# Fitting a minibinder to serine/threonine/tyrosine-interacting-like protein 1

How can a small helical protein grip a surface where greasy side chains lie among histidines and charges of both signs? Covering nonpolar groups is generally favorable, but polar groups stripped of water need new partners. That is the problem posed by this site on serine/threonine/tyrosine-interacting-like protein 1 (isoform X6, from Catarrhini).

Target sequence, possibly a single domain: MTMMIQTLIVLAKELDAFQPYPIEIVPGEVFLGNFGQACDPKIQKDLKIKAHVNVSMDTGPFFAGDADKLLHIRIEDSPEAQILPFLRHMCHFIEIHLHLGSVVLIFSTQGISRSCAAVIAYLMHCNEQTLQRSWAYVKKCKNNMCPNRGLVSQLLEWEKTILGDSITDIMDPLY

Starting minibinder, 67 residues: MTEEEIMELAKKGTKRYAEIMEEEIKAGAKGGEDLEQQRRFLKMFIPFHIAKLARLIRRRLRRLARQ

In silico complex, binder last:
Amino acid sequence: MTMMIQTLIVLAKELDAFQPYPIEIVPGEVFLGNFGQACDPKIQKDLKIKAHVNVSMDTGPFFAGDADKLLHIRIEDSPEAQILPFLRHMCHFIEIHLHLGSVVLIFSTQGISRSCAAVIAYLMHCNEQTLQRSWAYVKKCKNNMCPNRGLVSQLLEWEKTILGDSITDIMDPLY
Amino acid sequence: MTEEEIMELAKKGTKRYAEIMEEEIKAGAKGGEDLEQQRRFLKMFIPFHIAKLARLIRRRLRRLARQ
């Protein structure tokens, strides 16, 4: 029983890690992936990916010629990395590309920490929802996601920004 | 409120939002961040922000009317 359960757990993790395509987070619009998938021309063509959010130190020539189709958030996967200053711009970038009919890929080196934090932050923004709810959704889509503790702390600060300054500050001109 | 009043309020709120965002862009520029991209996307987002804010105002007014 215990040995068979451990074997099934290992096999499930291996099958999840052998995911050749990015994960669909917002149907037909936003995908979550890794650097290898972002560099694969077949995946780009199959999913019609036109815009990229790179949340890593990795670089490549796949965005030559149009800087407005790449947002590069150059951070390490470390607790000291600062993603929070980029999140408002990231949300503008994604929403504009989606309104233009583009498919957006959000990725990091392995697709388990930095890019997951970015996807969670975007969902919190576009749905005006809590970190807990957005986290649960992404975890359901990608069960091995694991943003580092520094990124989690910054998502908590982002939650205050989304819920604290959105409606009240905007409605101030009513008074 | 009339629809015209809702849209004028949404435009006012969006102007304030844009002012706040410009201050944040200036604060983030201290390390050579891509200010041009940030400003271009903020400008493109303005009409979408107006529409979003108008929708939020209408939703709040509907909630108040139900009470």
């Amino acid at each position: 029983m215990t040995m068979m359960i451990q074997t099934l757990i290992v096999l499930a993790k291996e099958l999840d890690a052998f995911q050749p395509y990015p994960i669909e987070i917002v149907p037909g619009e936003v995908f979550l992936g890794n650097f290898g998938q972002a560099c694969d021309p077949k995946i780009q063509k199959d999913l019609k990916i036109k815009a990229h959010v790179n949340v890593s130190m990795d670089t490549g020539p796949f965005f030559a010629g149009d800087a407005d189709k790449l947002l590069h958030i150059r951070i390490e996967d470390s607790p000291e990395a600062q993603i929070l200053p980029f999140l408002r711009h990231m949300c503008h970038f994604i929403e504009i590309h989606l309104h233009l009919g583009s498919v957006v890929l959000i990725f990091s080196t392995q697709g388990i920490s930095r890019s997951c934090a970015a996807v969670i932050a975007y969902l919190m923004h576009c749905n005006e929802q809590t970190l807990q709810r957005s986290w649960a959704y992404v975890k359901k889509c990608k069960n091995n996601m694991c943003p580092n503790r520094g990124l989690v702390s910054q998502l908590l600060e982002w939650e205050k920004t989304i819920l604290g300054d959105s409606i009240t500050d905007i409605m101030d001109p009513l008074y | 409120m009339t629809e015209e009043e809702i849209m004028e309020l949404a435009k006012k709120g969006t102007k304030r939002y844009a002012e706040i965002m410009e201050e944040e862009i200036k604060a983030g520029a201290k390390g050579g961040e891509d200010l041009e991209q940030q400003r271009r996307f903020l400008k493109m987002f303005i009409p979408f922000h107006i529409a979003k804010l108008a929708r939020l105002i209408r939703r709040r007014l509907r909630r108040l009317a139900r009470q």

All structures and shifts in binding described here are computed, not measured. Each design is compared with the parent sequence, the best one so far, and every change is made in the binder.

## 1. F41N

What happens when phenylalanine 41, in helix 2, becomes asparagine?

Prediction: F41N is predicted to weaken binding. In the parent sequence, the ring lies against the target's D68, H89, H92, F93, I96 and H97. A small polar amide probably cannot fill that space, and the design finds no reliable placement.

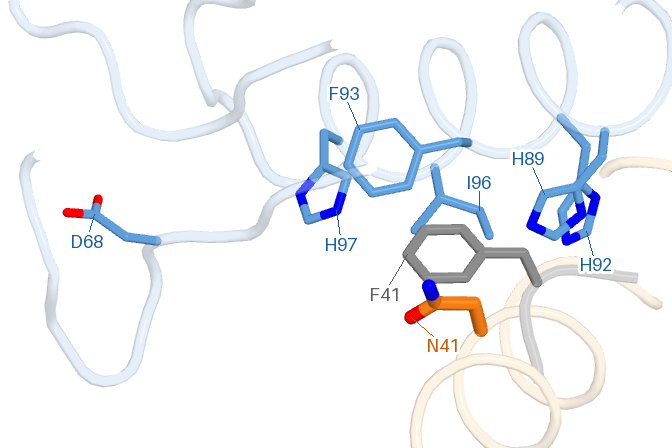
F41N, with the old side chain in gray, the new one in orange and target residues D68, H89, H92, F93, I96 and H97 in blue. Throughout, dashed lines are the polar contacts of just the one model drawn; the text follows the consensus of the predictions, so the two can differ.

## 2. E24A

How does the binder respond to alanine in place of glutamate 24, in helix 1?

Prediction: Predicted binding is reduced. E24 only grazes the target's R88, but opposite charges attract even without close contact, and alanine may forfeit that pull. Where this design sits is uncertain.

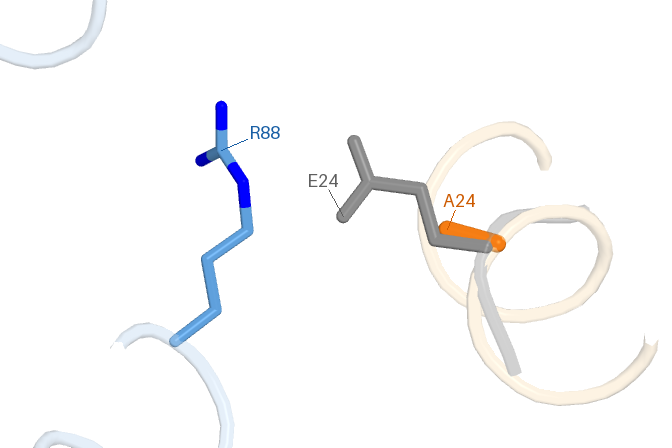
E24A, overlaid on the parent pose, with target R88.

## 3. R40H

Can histidine stand in for arginine 40, in helix 2?

Prediction: The change is predicted to weaken binding. R40 forms a salt bridge with D68 in a target loop. Histidine, shorter and mostly neutral, is unlikely to reproduce it, and no dependable complex emerges.

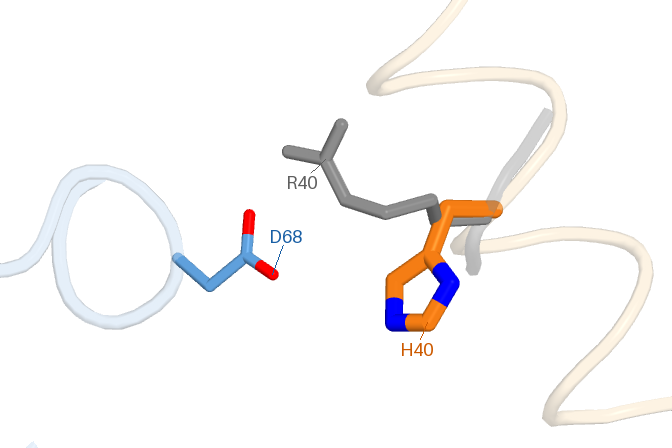
R40H, overlaid on the parent pose, with target D68.

## 4. M44D and L56R

What if helix 2 takes aspartate at 44 and arginine at 56?

Prediction: Predicted binding is greatly reduced, with no clear docking arrangement. In the parent sequence, M44 rests on the target's I96, while L56 just brushes its E128 and I167. A carboxylate against isoleucine is a plausible cost, though the effects of the two changes cannot be separated.

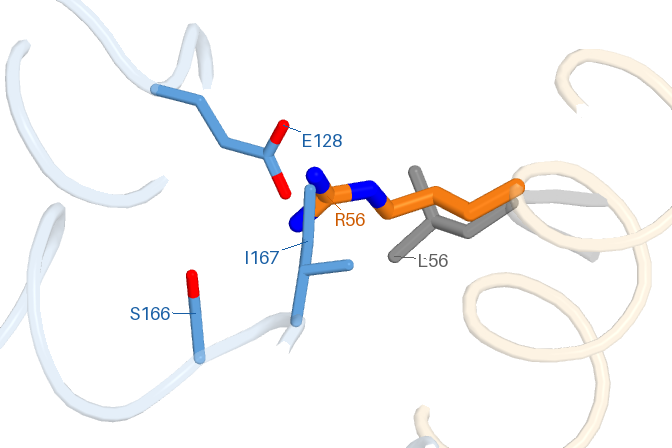
L56R, overlaid on the parent pose, with target E128, S166 and I167.

## 5. F45Y and F48Y

What comes of turning two helix 2 phenylalanines into tyrosines?

Prediction: The pair is predicted to strengthen binding greatly, and this design becomes the parent sequence. F45 lies against the target's H92, E95 and I96. With the binder shifted, Y45 leaves I96, keeps the others and hydrogen-bonds to E95, while Y48 retains its predecessor's contacts with target I96 and H99. Tyrosine seems to suit this mixed surface by offering a ring and a hydroxyl, but neither change can be credited alone.

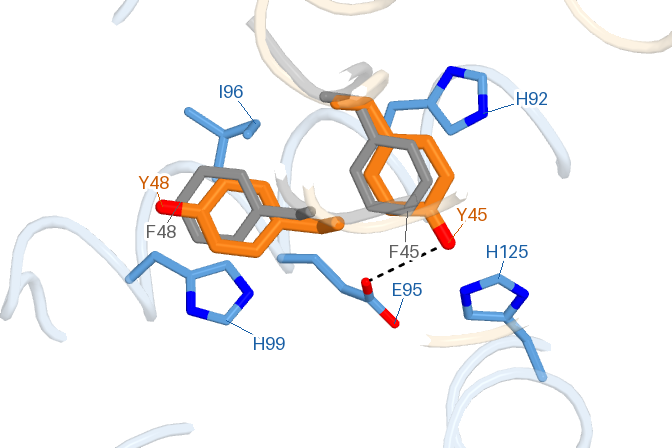
F45Y and F48Y with target H92, E95, I96, H99 and H125.

## 6. K52S

Does it matter if lysine 52, in helix 2, shrinks to serine?

Prediction: Predicted binding is sharply reduced. K52 reaches the target's E128, placing a positive charge near an acid. Serine lacks both the length and the charge, which may be why the design has no settled position.

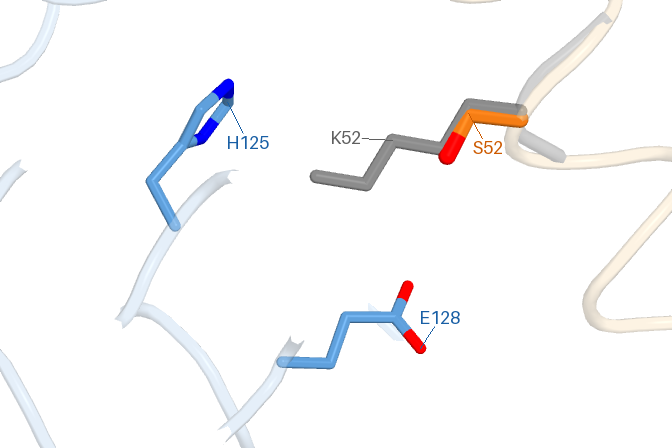
K52S, overlaid on the parent pose, with target H125 and E128.

## 7. Q37Y and R60V

How do tyrosine at 37 and valine at 60 fare together in helix 2?

Prediction: They are predicted to weaken binding. Y37 still touches and hydrogen-bonds to the target's H89, but loses glutamine's bonds to the target backbone at A67 and L70. V60 gives up arginine's contact with target M171.

The binder also shifts: its M21 and I25 meet target H89 and its E24 meets R88, while its Y17 leaves H92 and its Q38 leaves H89. The gains apparently fall short of the losses, and either change could be responsible.

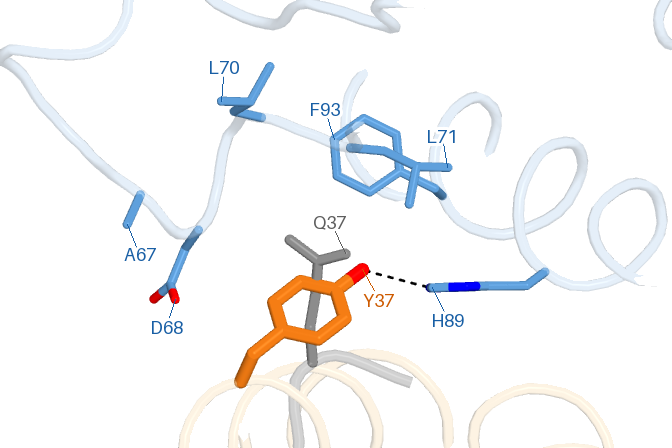
Q37Y with target A67, D68, L70, L71, H89 and F93.

## 8. Q38L

What does leucine do in place of glutamine 38, in helix 2?

Prediction: Predicted binding is improved, and Q38L joins the parent sequence. Either side chain lies against the target's H89, but leucine is probably cheaper to bury than an amide. The binder moves too, bringing its L9 onto target L174 and its Y17 into a hydrogen bond with target R88, while its Q37 loses hydrogen bonds to A67, L70 and H89. The benefit may therefore extend beyond position 38.

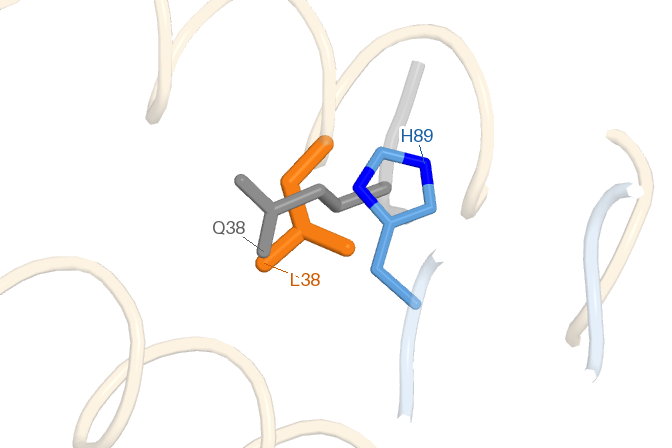
Q38L with target H89.

## 9. E24R and E33R

What follows when a glutamate in each helix becomes arginine?

Prediction: The reversals are predicted to weaken binding severely. E24 now forms a salt bridge with the target's R88, and E33 skims its R74. Each new arginine would face a like charge, so repulsion at either spot could explain why no convincing complex forms.

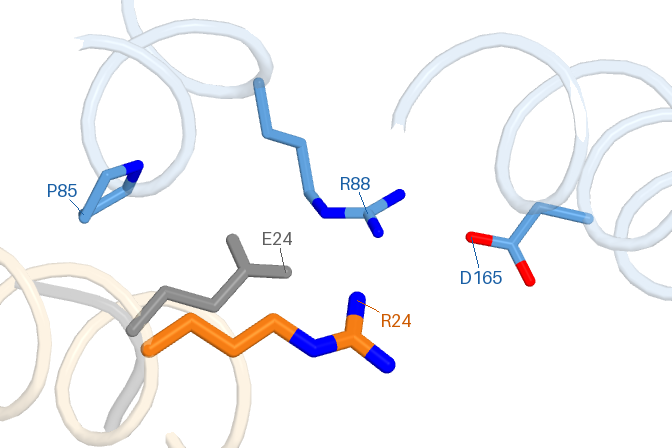
E24R, overlaid on the parent pose, with target P85, R88 and D165.

## 10. E24V

How does valine fare at position 24 of helix 1?

Prediction: Predicted binding is greatly reduced, and the binder's placement is unclear. Valine cannot replace the salt bridge to target R88 and is a poorer helix former. Since helix-friendly alanine also falls short here, the missing negative charge is the likely common cause.

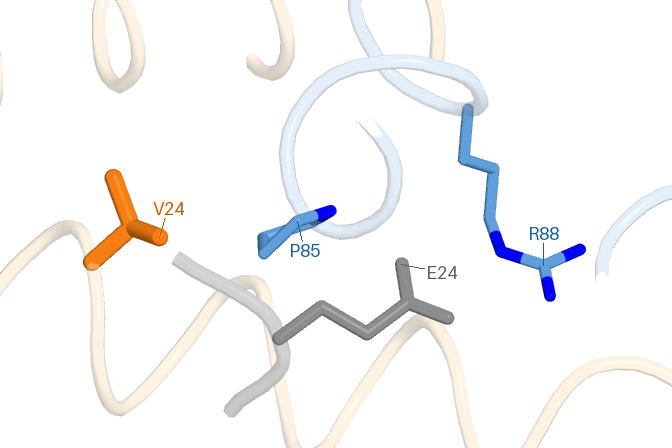
E24V, overlaid on the parent pose, with target P85 and R88.

## 11. Q37T

What if glutamine 37, in helix 2, becomes threonine?

Prediction: Q37T is predicted to weaken binding by a large margin. Q37 now lies along the target strand at L71 and H72, hydrogen-bonding to the H72 backbone. Threonine is also polar but probably too short to reach, and the design cannot be placed with confidence.

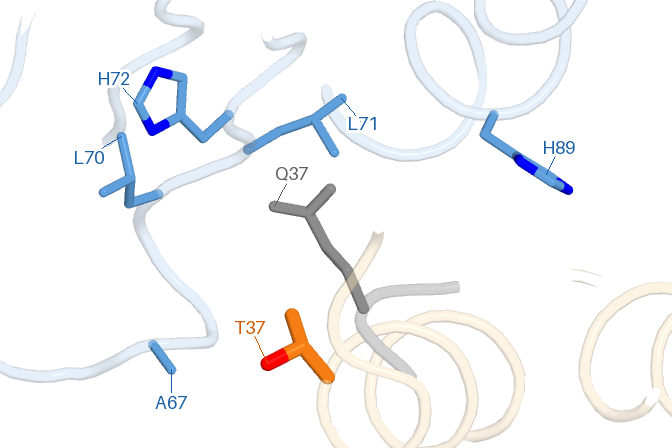
Q37T with target A67, L70, L71, H72 and H89.

## 12. M21Q

Can glutamine take over from methionine 21, in helix 1?

Prediction: Predicted binding is much reduced, leaving no well-defined fit. M21 nestles against the target's R88, H89 and H92. Glutamine is similar in length, which suggests that methionine's nonpolar character matters even among these polar neighbors.

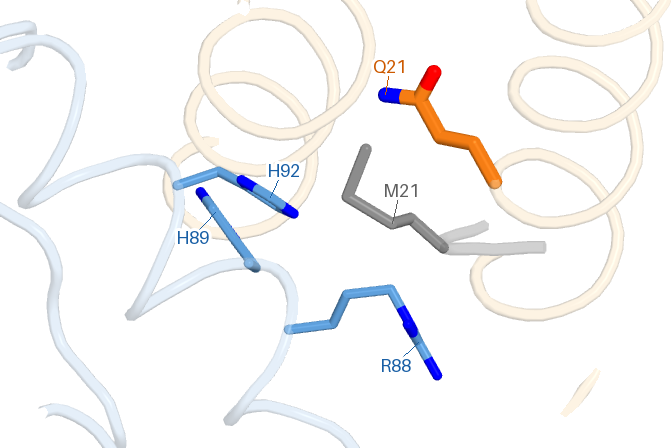
M21Q, overlaid on the parent pose, with target R88, H89 and H92.

## 13. Q37Y and Y48L

What results from pairing tyrosine at 37 with leucine at 48, in helix 2?

Prediction: The combination is predicted to weaken binding greatly, and the binder sits differently. Y37 loses glutamine's hold on target L71 and H72, making only glancing contact with A67, D68 and F93. L48 still meets target I96 and H99 but lacks the hydrogen bond that Y48 now makes to E95. Both losses may contribute.

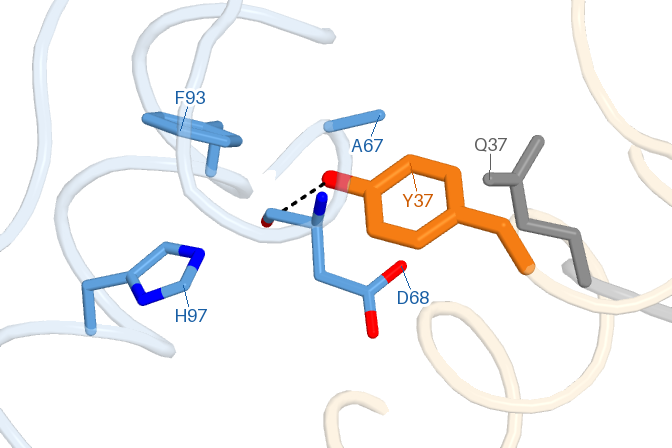
Q37Y, with the parent binder overlaid on the new pose, beside target A67, D68, F93 and H97.

## 14. Y17E

What happens when tyrosine 17, in helix 1, gives way to glutamate?

Prediction: Y17E is predicted to strengthen binding and is carried forward. Tyrosine touches and hydrogen-bonds to the target's R88 and H92. Glutamate keeps these partners but forms a salt bridge with R88, a likely source of the gain. Elsewhere, the binder's I20, E24 and M44 pick up contacts with target R88, P85 and H97, respectively.

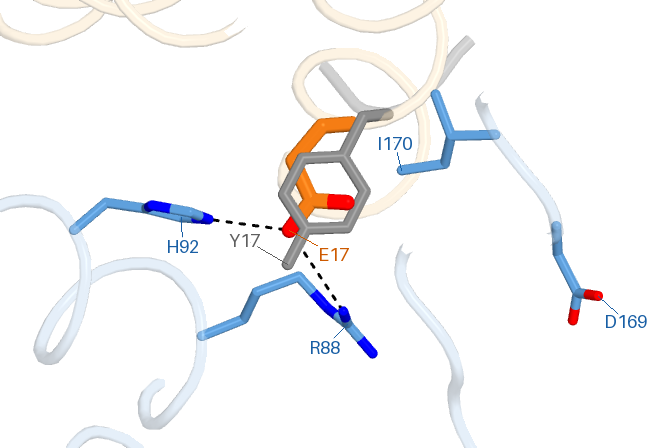
Y17E with target R88, H92, D169 and I170.

## 15. L64F

How does phenylalanine compare with leucine at 64, near the end of helix 2?

Prediction: Predicted binding is essentially unchanged, so the parent sequence stays. L64 scarcely reaches the target's L174, and the larger ring finds no lasting contact, suggesting that this position lies at the fringe of the interface.

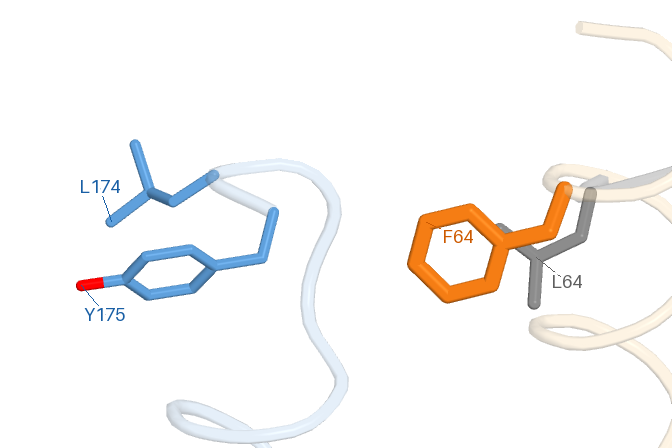
L64F with target L174 and Y175.

## 16. L56I

What if leucine 56, in helix 2, becomes its isomer isoleucine?

Prediction: L56I leaves predicted binding about unchanged and is not kept. Leucine only brushes the target's I167 and M171, and isoleucine makes no consistent contact, so there is probably little to lose.

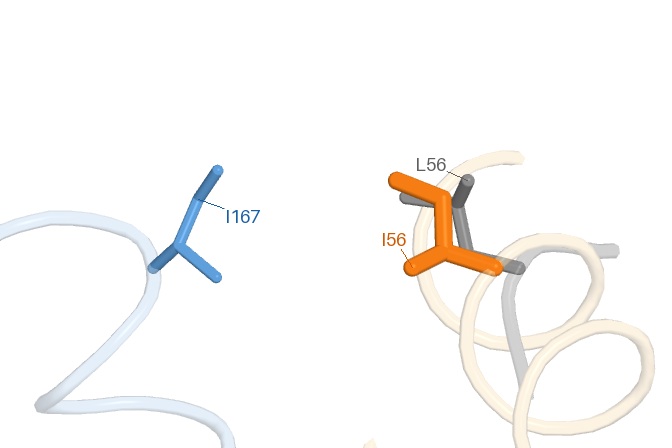
L56I with target I167.

## What does this target want from a binder?

The best design carries Y17E, Q38L, F45Y and F48Y. Its interface is confidently modelled, and its predicted binding is greatly improved over the start.

Final sequence: MTEEEIMELAKKGTKREAEIMEEEIKAGAKGGEDLEQLRRFLKMYIPYHIAKLARLIRRRLRRLARQ

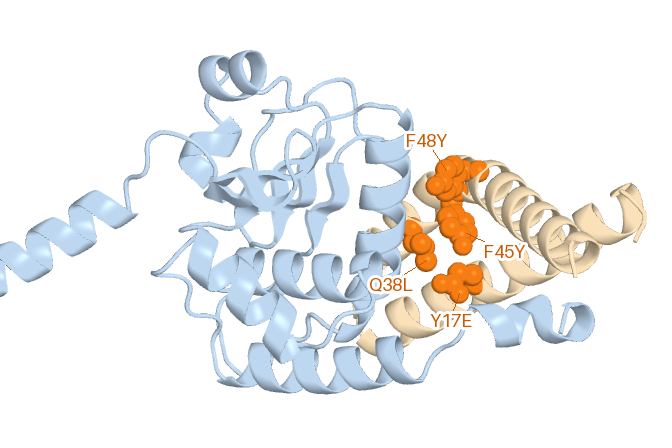
The final complex, with the target in pale blue, the binder in pale orange and the side chains that differ from the start as orange spheres.

The predictions favor nonpolar and aromatic side chains along the target helix from H89 to H99, supplied by the binder's M21, L38, F41, M44, Y45 and Y48. Tyrosines are preferred as a pair at 45 and 48, and in the final model it is Y48 that hydrogen-bonds to target E95.

Around this center, they favor matched charges: binder E17 and E24 against target R88, binder R40 against D68, and binder K52 against an acid, E95 in the final model. Binder E33 also pairs with target R74, though it is never changed alone. At binder position 37, glutamine appears to have the reach to bond with the target backbone.

The changes to avoid, by these predictions, are small or polar replacements for the binder's F41 and M21, loss of charge at 24, 40 or 52, and a shorter side chain at 37. Modest hydrophobic swaps at the peripheral positions 56 and 64 are expected to make little difference.